The starting design is a 115-residue nanobody set against an EthD family reductase from Sphingomonas sp. TF3.

Target sequence: MGQERDQQAGRGQQDPRHPSVGLSDLWQHRTASDLWRNARRALLRVMAVITIIVCIKRKPGMTQEAFTAYWSDVHAPTLLACTDFTRHILSYVQHHLVVGGTAVAALFGASGDYDGVAALTFANEAALAAAFAEPKYITDVRPDEFNFVDIENCTTLLTSPFVVKAA

Starting nanobody: EVQLVESGGGLVQTGDSLRLSCAASGSLSSDNTMAWFRQAPGKQRELVARVNSGGSTFYADFAKVRFTISRDTAKQTVYLQMSSLRPEDTAVYYCAVVDLYGLYWGQGTQVTVSS

Backbone model:
Amino acid sequence: MGQERDQQAGRGQQDPRHPSVGLSDLWQHRTASDLWRNARRALLRVMAVITIIVCIKRKPGMTQEAFTAYWSDVHAPTLLACTDFTRHILSYVQHHLVVGGTAVAALFGASGDYDGVAALTFANEAALAAAFAEPKYITDVRPDEFNFVDIENCTTLLTSPFVVKAA
Amino acid sequence: EVQLVESGGGLVQTGDSLRLSCAASGSLSSDNTMAWFRQAPGKQRELVARVNSGGSTFYADFAKVRFTISRDTAKQTVYLQMSSLRPEDTAVYYCAVVDLYGLYWGQGTQVTVSS
Repeated sequence: MGQERDQQAGRGQQDPRHPSVGLSDLWQHRTASDLWRNARRALLRVMAVITIIVCIKRKPGMTQEAFTAYWSDVHAPTLLACTDFTRHILSYVQHHLVVGGTAVAALFGASGDYDGVAALTFANEAALAAAFAEPKYITDVRPDEFNFVDIENCTTLLTSPFVVKAA
Repeated sequence: EVQLVESGGGLVQTGDSLRLSCAASGSLSSDNTMAWFRQAPGKQRELVARVNSGGSTFYADFAKVRFTISRDTAKQTVYLQMSSLRPEDTAVYYCAVVDLYGLYWGQGTQVTVSS
């Protein structure tokens, strides 16, 4: 489980030094918008799930094709067969590299040297801790990771997702 | 060029045993995992068992007591010994091999267990 993740962009800012607009309308509108935004953020935090993001390096000597195939076709079924572990997981997404995607990624700056990203979402930190303590995770899922993952060189981030736009 | 050929499937009765075999032709990296999957009509393909080159195994819960996976490294062959077969074991059984370079699938062998 030694995996890491990319970070999300920040949010827009208010300009408190812009007095040229009608102040009473702006203050009333901005104040109501600020209260709604703060209430929405507080509600999202109370109901916020926890997502562990793992940026994965493949096992040395393994091609990208073999790594991706093992991950999707062998490891995923191994993981899904461990129902005591998976019952804690609200969602699990494997992000496979797109062929030729390096050129597109370069448009956004230097890219990391990872072979895939796993995103697993749990109801809270207690559910995450319970999942990774399950006997079948320890005996069946974690050992399988050594068949296709360079464990020591992965990057892992524990995150609190904030949805800006939903599908 | 790796090709997998399954054999040993067939029609049997509840309680019978079958042994499935899958031979790989062509060159595999010595570090590889051999596996059996199955797919019943209308269901998704599911892992039955796998064994890596070091001999470490995994079994799905439904298979853990009744099935045994083994391999013969010199023959590049993986076996699935199935015992106490039940109608719910009826499926096409697929062999799979993943080495350092790719994932290879057999064409499947039908196992039908009548009650």

Residues are numbered sequentially along each chain, not by an antibody convention. All structures here are computed, and every change in binding reflects a prediction about the interface rather than a measurement.

The nanobody covers a mostly helical surface and an adjoining loop. Its CDR3 runs along target Met62, Thr63, Ala69, Tyr70 and Asp73, while CDR1 reaches Lys59 and Tyr70. CDR2 meets target Thr78, Ala81, Asp140, Asp144 and Asn147. The framework also takes part: binder Phe37, Leu47 and Trp105 rest against the stretch from target Asp73 to Thr78, and binder Asp61 pairs with target Lys136. Each step makes replacements in the current lead, the best design so far.

We begin with N52D + Y101E. Binder Asn52, in CDR2, hydrogen bonds to target Asn147, and Tyr101, in CDR3, lies against target Thr63 with a backbone hydrogen bond. The variant is expected to bind more strongly than the start and becomes the current lead. Asp52 keeps its hydrogen bond and adds packing on Asn147, which may explain the gain. Glu101 keeps only the backbone bond, so the ring appears dispensable.

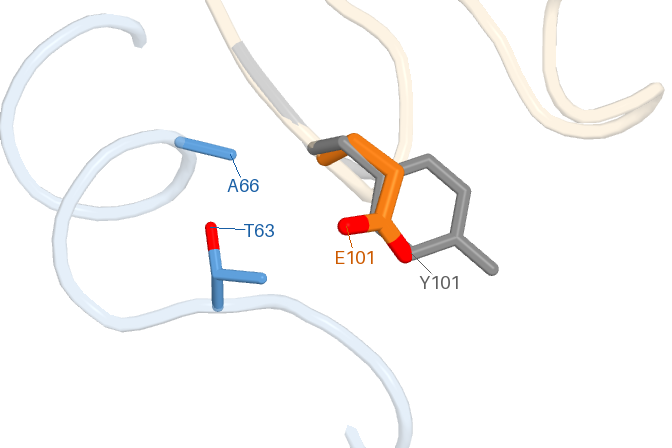
Y101E near target Thr63 and Ala66, with the old side chain gray, the new one orange and target residues blue. In every panel, a dashed line is a polar contact in that particular model; only those that persist from model to model count as bonds in the text.

Next comes R50N + L103Y. Binder Arg50, in CDR2, forms a salt bridge with target Asp144, and Leu103, in CDR3, packs against target Ala69 and Asp73. Relative to the current lead, this makes a far poorer predicted binder. No reliable pose emerges. Asparagine lacks arginine's reach and charge, a plausible cause, though the larger tyrosine could also interfere.

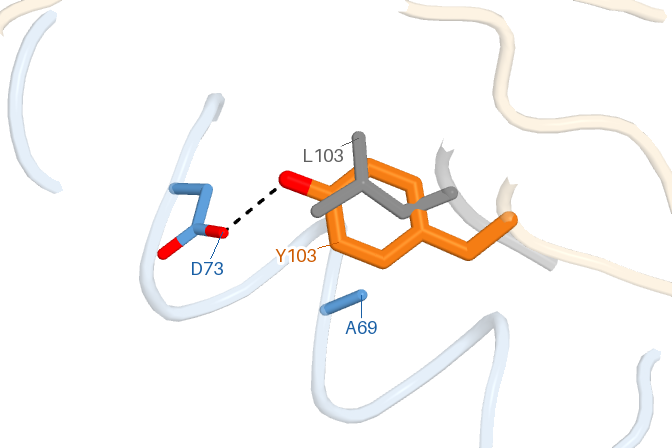
L103Y beside target Ala69 and Asp73.

D99I + L100V changes neighbors in CDR3. Binder Asp99 only grazes target Met62 and Ala66, whereas Leu100 rests on Gly61 and Met62 and hydrogen bonds to Thr63 through its backbone. The change is predicted to reduce affinity greatly. The complex cannot be placed with confidence. Both new side chains branch close to the backbone and might distort the loop.

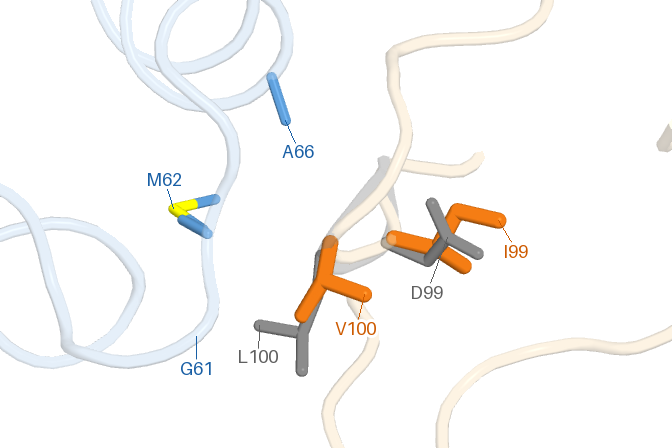
L100V and D99I near target Gly61, Met62 and Ala66.

D99S + L100M alters the same residues, which face target Gly61 to Thr63 and Ala66. As modelled, the variant binds much more loosely. Binder Met100 extends to target Lys59 and retains the backbone-to-backbone bond with Thr63, while Ser99 remains peripheral. These contacts hardly explain the loss; perhaps Asp99 helps shape CDR3.

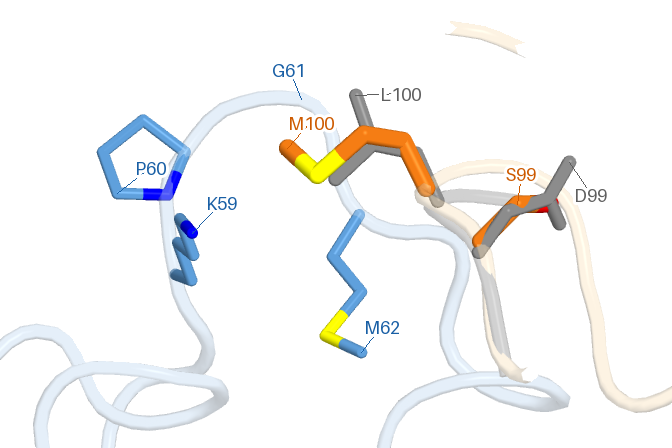
L100M and D99S near target Lys59, Pro60, Gly61 and Met62.

In T33P + F58I, binder Thr33 of CDR1 gives up its place on target Tyr70, and Phe58 of CDR2 its place on Thr78, Ala81 and Asp140. The predicted consequence is greatly weakened binding. The pose becomes uncertain. Proline may strain the backbone, and isoleucine may cover less of the patch than a flat ring does.

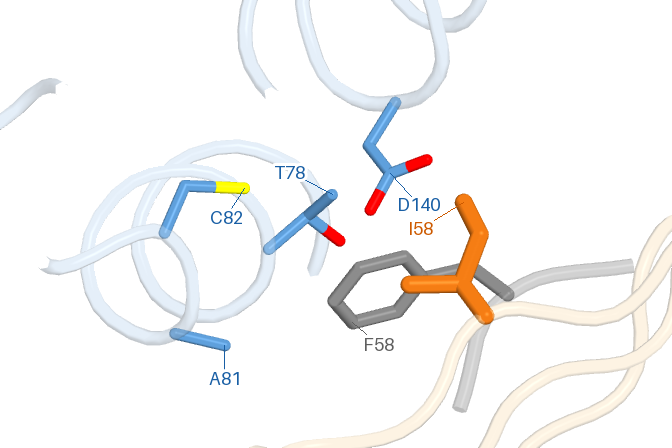
F58I near target Thr78, Ala81, Cys82 and Asp140.

D52Y + G102R replaces binder Asp52, hydrogen bonded to target Asn147, and Gly102 of CDR3, which just brushes target Ala66. With these replacements, computed affinity falls steeply. There is no dependable pose to inspect. Both positions receive much larger side chains, so crowding is a reasonable guess.

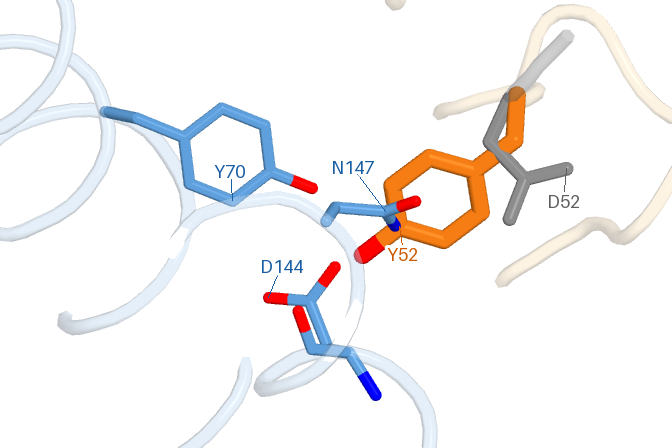
D52Y, laid onto the earlier design's pose, with target Tyr70, Asp144 and Asn147.

Consider now D52S + L103R. Binder Asp52 engages target Asn147, and Leu103 lies over target Ala69 and Asp73. This variant is expected to bind more strongly and becomes the current lead. Arg103 still packs on Ala69 and adds a salt bridge to Asp73, the likely source of the gain, since Ser52 makes no steady contact. Elsewhere, binder Arg50 gains target Val74 and Val98 gains Ala66, while Phe58 leaves Asp140 and the bridge to Lys136 opens.

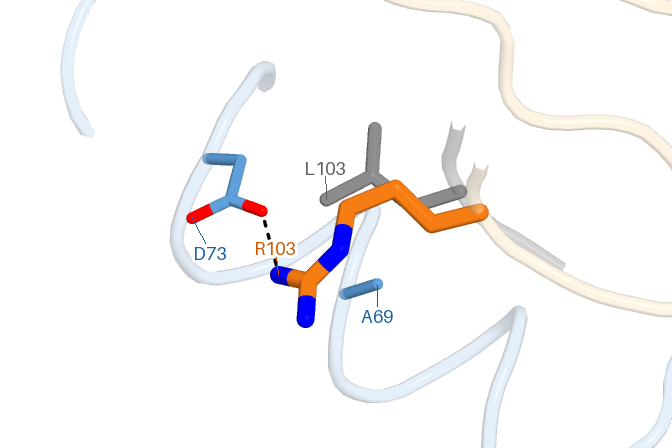
L103R beside target Ala69 and Asp73.

R50P + L100V replaces binder Arg50, which touches target Val74 and pairs with Asp144, and Leu100, which follows the target loop from Gly61 to Thr63. The result is a much poorer binder in the prediction. Its placement is unresolved. Proline cannot form the salt bridge and fits poorly in a strand, and the shorter valine may also cost packing.

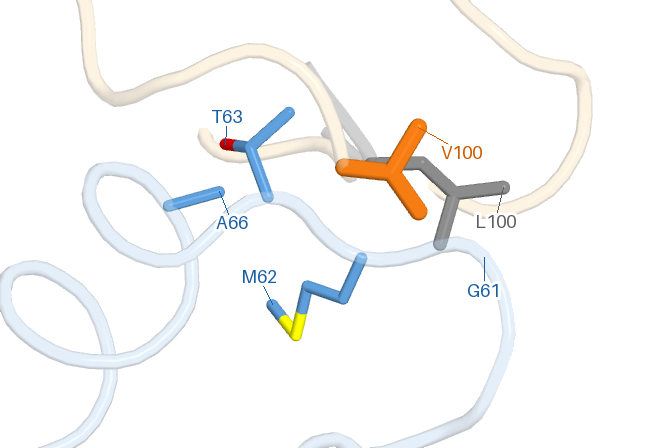
L100V, laid onto the earlier design's pose, with target Gly61, Met62, Thr63 and Ala66.

F58Y + E101G acts on binder Phe58, resting on target Thr78 and Ala81, and Glu101, whose backbone bonds to target Thr63. It is modelled as a strongly affinity-reducing change. Yet Tyr58 adds a hydrogen bond to the Thr78 backbone and packing on Asp140, and Gly101 keeps the Thr63 bond. The contacts leave this unexplained, although glycine might make CDR3 too flexible.

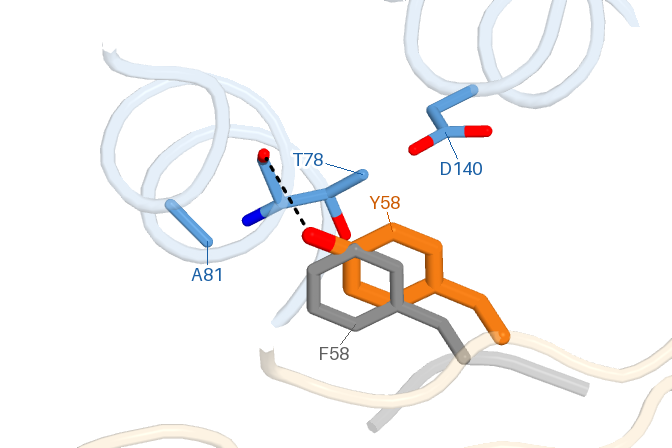
F58Y near target Thr78, Ala81 and Asp140.

With F58I + R103K, we replace the binder's ring on target Thr78 and Ala81 and its arginine on Ala69 and Asp73. The variant is predicted to hold the target far more loosely. No trustworthy arrangement is found. Lysine preserves the charge, which casts suspicion on Ile58, but it also lacks arginine's broad hydrogen-bonding group.

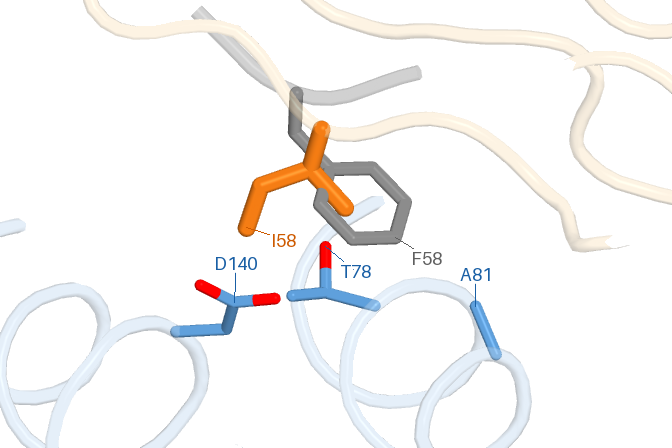
F58I near target Thr78, Ala81 and Asp140.

R50M + F58I stays within CDR2, where binder Arg50 meets target Val74 and Asp144, and Phe58 meets Thr78 and Ala81. The computed consequence is severely weakened binding. The pose is again in doubt. Methionine offers length without charge, so the salt bridge and the aromatic ring disappear together, and either could matter.

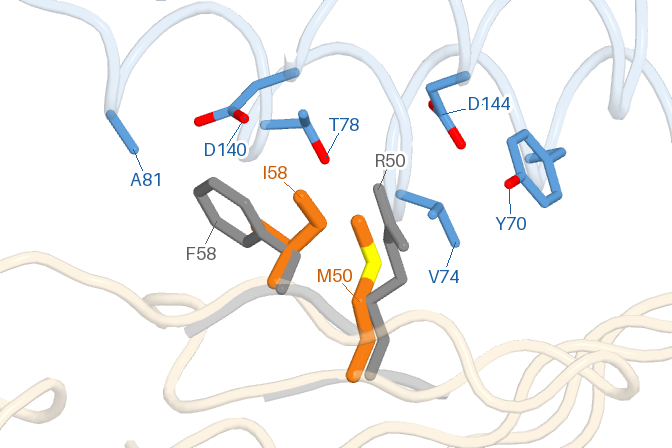
R50M and F58I near target Tyr70, Val74, Thr78, Ala81, Asp140 and Asp144.

D31E + R50Q addresses the salt bridges from binder Asp31, in CDR1, to target Lys59 and from binder Arg50 to target Asp144. Here predicted affinity drops sharply. Glu31 maintains its bridge, but Gln50 offers only a hydrogen bond to Asp144 and loses Val74. Binder Phe37 shifts from target Asp73 to Pro77, while Leu47 and Phe58 gain packing. A neutral partner apparently serves Asp144 less well than a charged one.

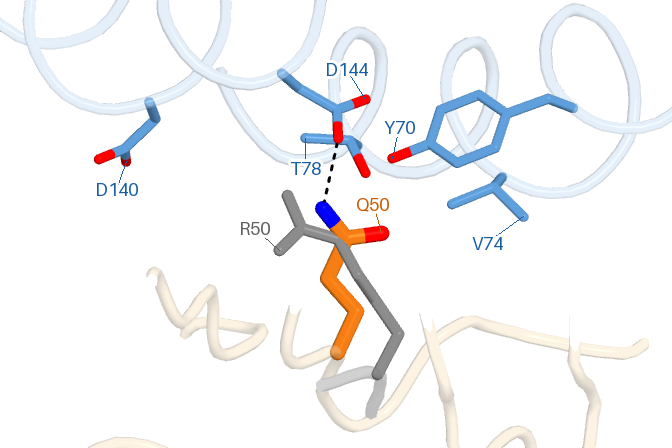
R50Q near target Tyr70, Val74, Thr78, Asp140 and Asp144.

E101Y + R103Q changes binder Glu101, bonded through its backbone to target Thr63, and Arg103, paired with target Asp73. The variant will presumably bind far more weakly than the current lead. Tyr101 packs on Thr63 again, Gln103 hydrogen bonds to Asp73, and contacts with target Asp140 and Lys136 return. Losing the charge pair with Asp73 may outweigh these additions, though the return to tyrosine could contribute.

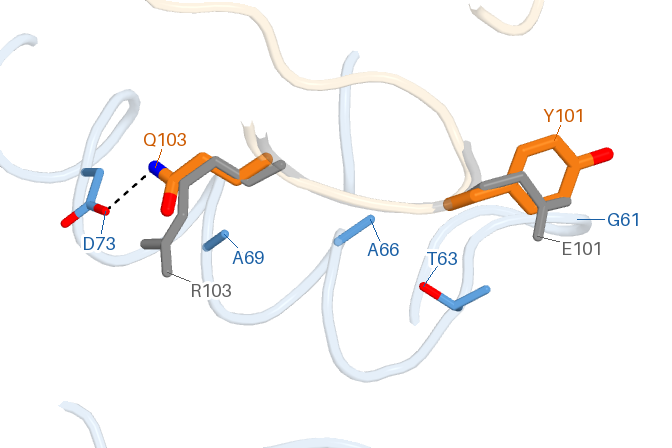
E101Y and R103Q near target Gly61, Thr63, Ala66, Ala69 and Asp73.

We turn to D31W + G102S. Binder Asp31 pairs with target Lys59, while Gly102 barely reaches target Thr63 and Ala66. The pair makes the nanobody a far poorer predicted binder. Its position on the target is uncertain. Tryptophan removes a salt bridge and adds considerable bulk, making it a likelier cause than the small serine.

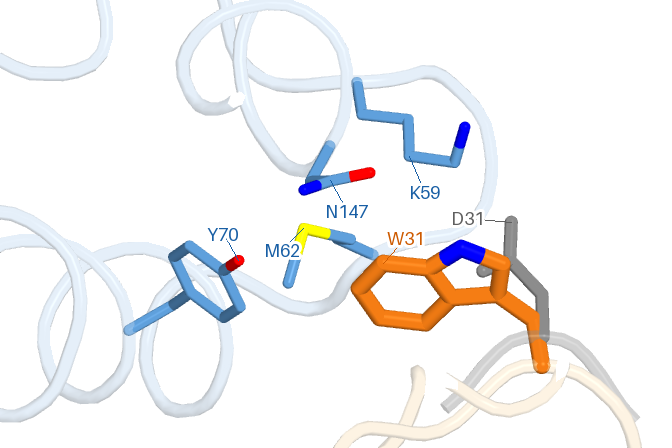
D31W near target Lys59, Met62, Tyr70 and Asn147.

L100M + R103P replaces binder Leu100, on target Gly61 to Thr63, and Arg103, on target Ala69 and Asp73. The change reduces modelled affinity, though less severely than the earlier losses. Met100 again reaches Lys59, Pro103 packs on Glu65 and Ala69, and binder Trp105 settles against Asp73. The missing salt bridge is a plausible cost. This milder result also suggests that Ser99 contributed to the large loss seen earlier with Met100.

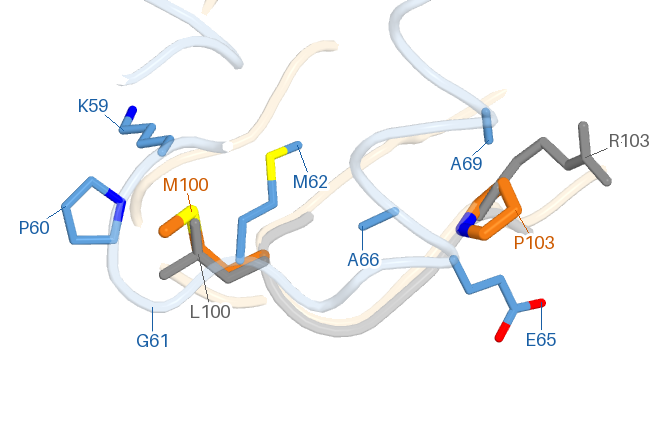
L100M and R103P near target Lys59, Pro60, Gly61, Met62, Glu65, Ala66 and Ala69.

S52D + G102S changes binder Ser52, which has no steady target partner, and Gly102, which skims target Thr63 and Ala66. The variant is predicted to bind more tightly and becomes the current lead. Asp52 recovers its hydrogen bond and packing with target Asn147, Ser102 hydrogen bonds to Glu65, and binder Phe58 regains Asp140. Both short polar side chains find partners, so either may help. Serine's success here points further toward Trp31 as the problem in D31W + G102S.

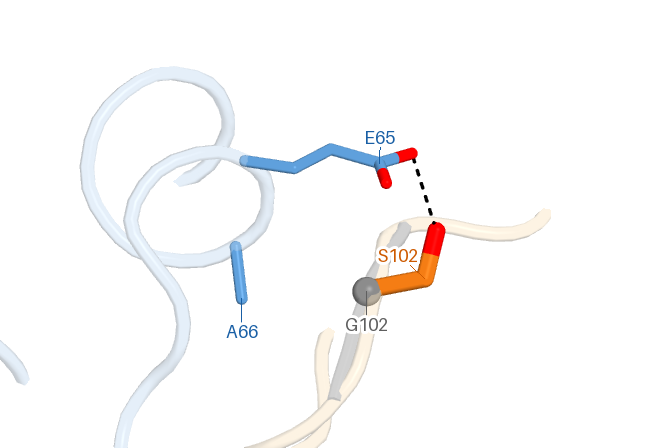
G102S beside target Glu65 and Ala66.

T33S + F58D replaces binder Thr33, against target Tyr70, and Phe58, against target Thr78, Ala81 and Asp140. The expected consequence is much weaker binding. No clear pose results. Serine loses a methyl group beside Tyr70, while aspartate removes the ring and brings negative charge near Asp140, where repulsion is plausible.

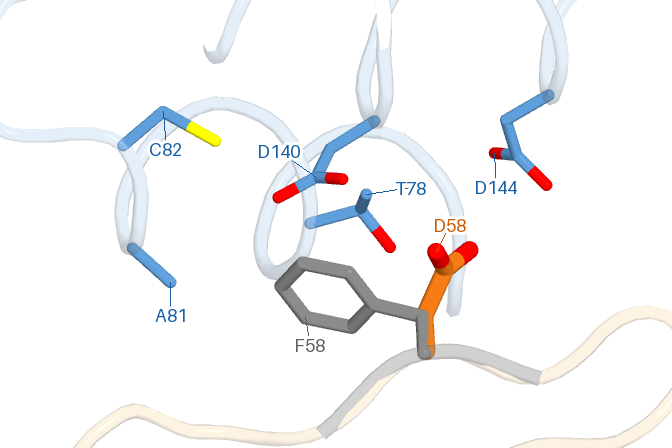
F58D, laid onto the earlier design's pose, with target Thr78, Ala81, Cys82, Asp140 and Asp144.

R50Y + E101L changes binder Arg50, at target Val74 and Asp144, and Glu101, at target Thr63. With this pair, computed affinity falls a long way. The binding geometry cannot be established. As with every replacement tried for Arg50, the positive charge is lost, which is the simplest explanation, although Leu101 may share the blame.

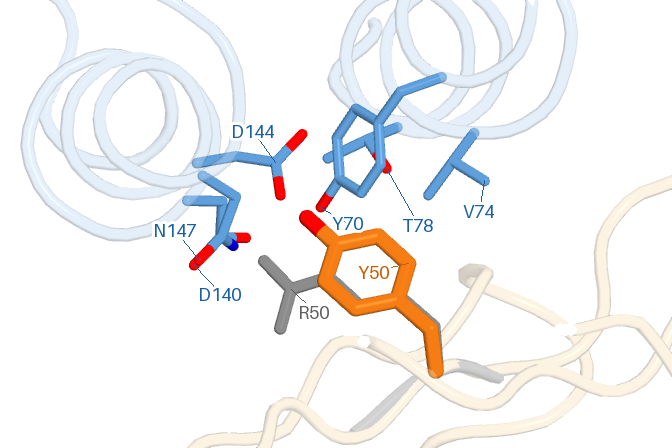
R50Y, laid onto the earlier design's pose, with target Tyr70, Val74, Thr78, Asp140, Asp144 and Asn147.

The best design overall is the one produced by S52D + G102S. Relative to the start it carries N52D + Y101E + G102S + L103R, and it is predicted to bind far better, with a confidently modelled interface.

Final nanobody: EVQLVESGGGLVQTGDSLRLSCAASGSLSSDNTMAWFRQAPGKQRELVARVDSGGSTFYADFAKVRFTISRDTAKQTVYLQMSSLRPEDTAVYYCAVVDLESRYWGQGTQVTVSS

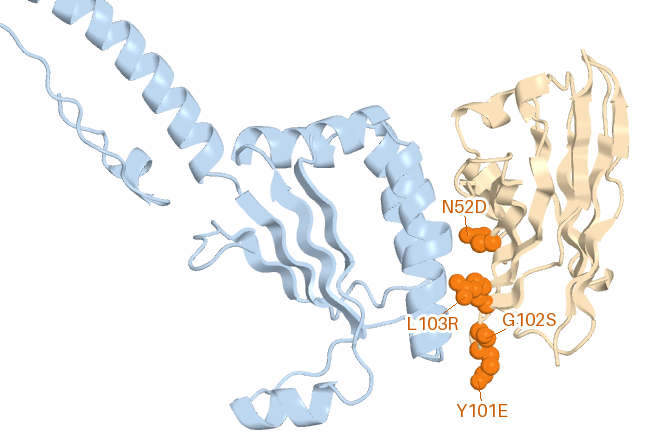
The whole final complex, with the target pale blue, the binder pale orange and side chains that differ from the start as orange spheres.

What does this target want? The predictions favor complementary charges: binder Arg50 against target Asp144, Arg103 against Asp73, Asp31 against Lys59, and Asp61 against Lys136, although binder Lys64 also puts a like charge near Lys136. They favor short polar side chains at binder positions 52 and 102, with aspartate meeting target Asn147 and serine meeting Glu65.

For packing, the favored design keeps binder Phe58 over target Thr78, Ala81 and Asp140, Thr33 and Val98 against Tyr70, and Leu100 against Gly61 and Met62. The backbone at binder positions 100 and 101 bonds to target Thr63, with Asp99 retained and glutamate preferred at 101.

The predictions disfavor removing the charge from either arginine, replacing the ring at 58 with a branched or acidic side chain, altering Asp99 or Leu100, and adding bulk at 31, 52 or 102. Because replacements always come in pairs, these preferences remain inferences, best supported where different pairings agree, as they do for Arg50.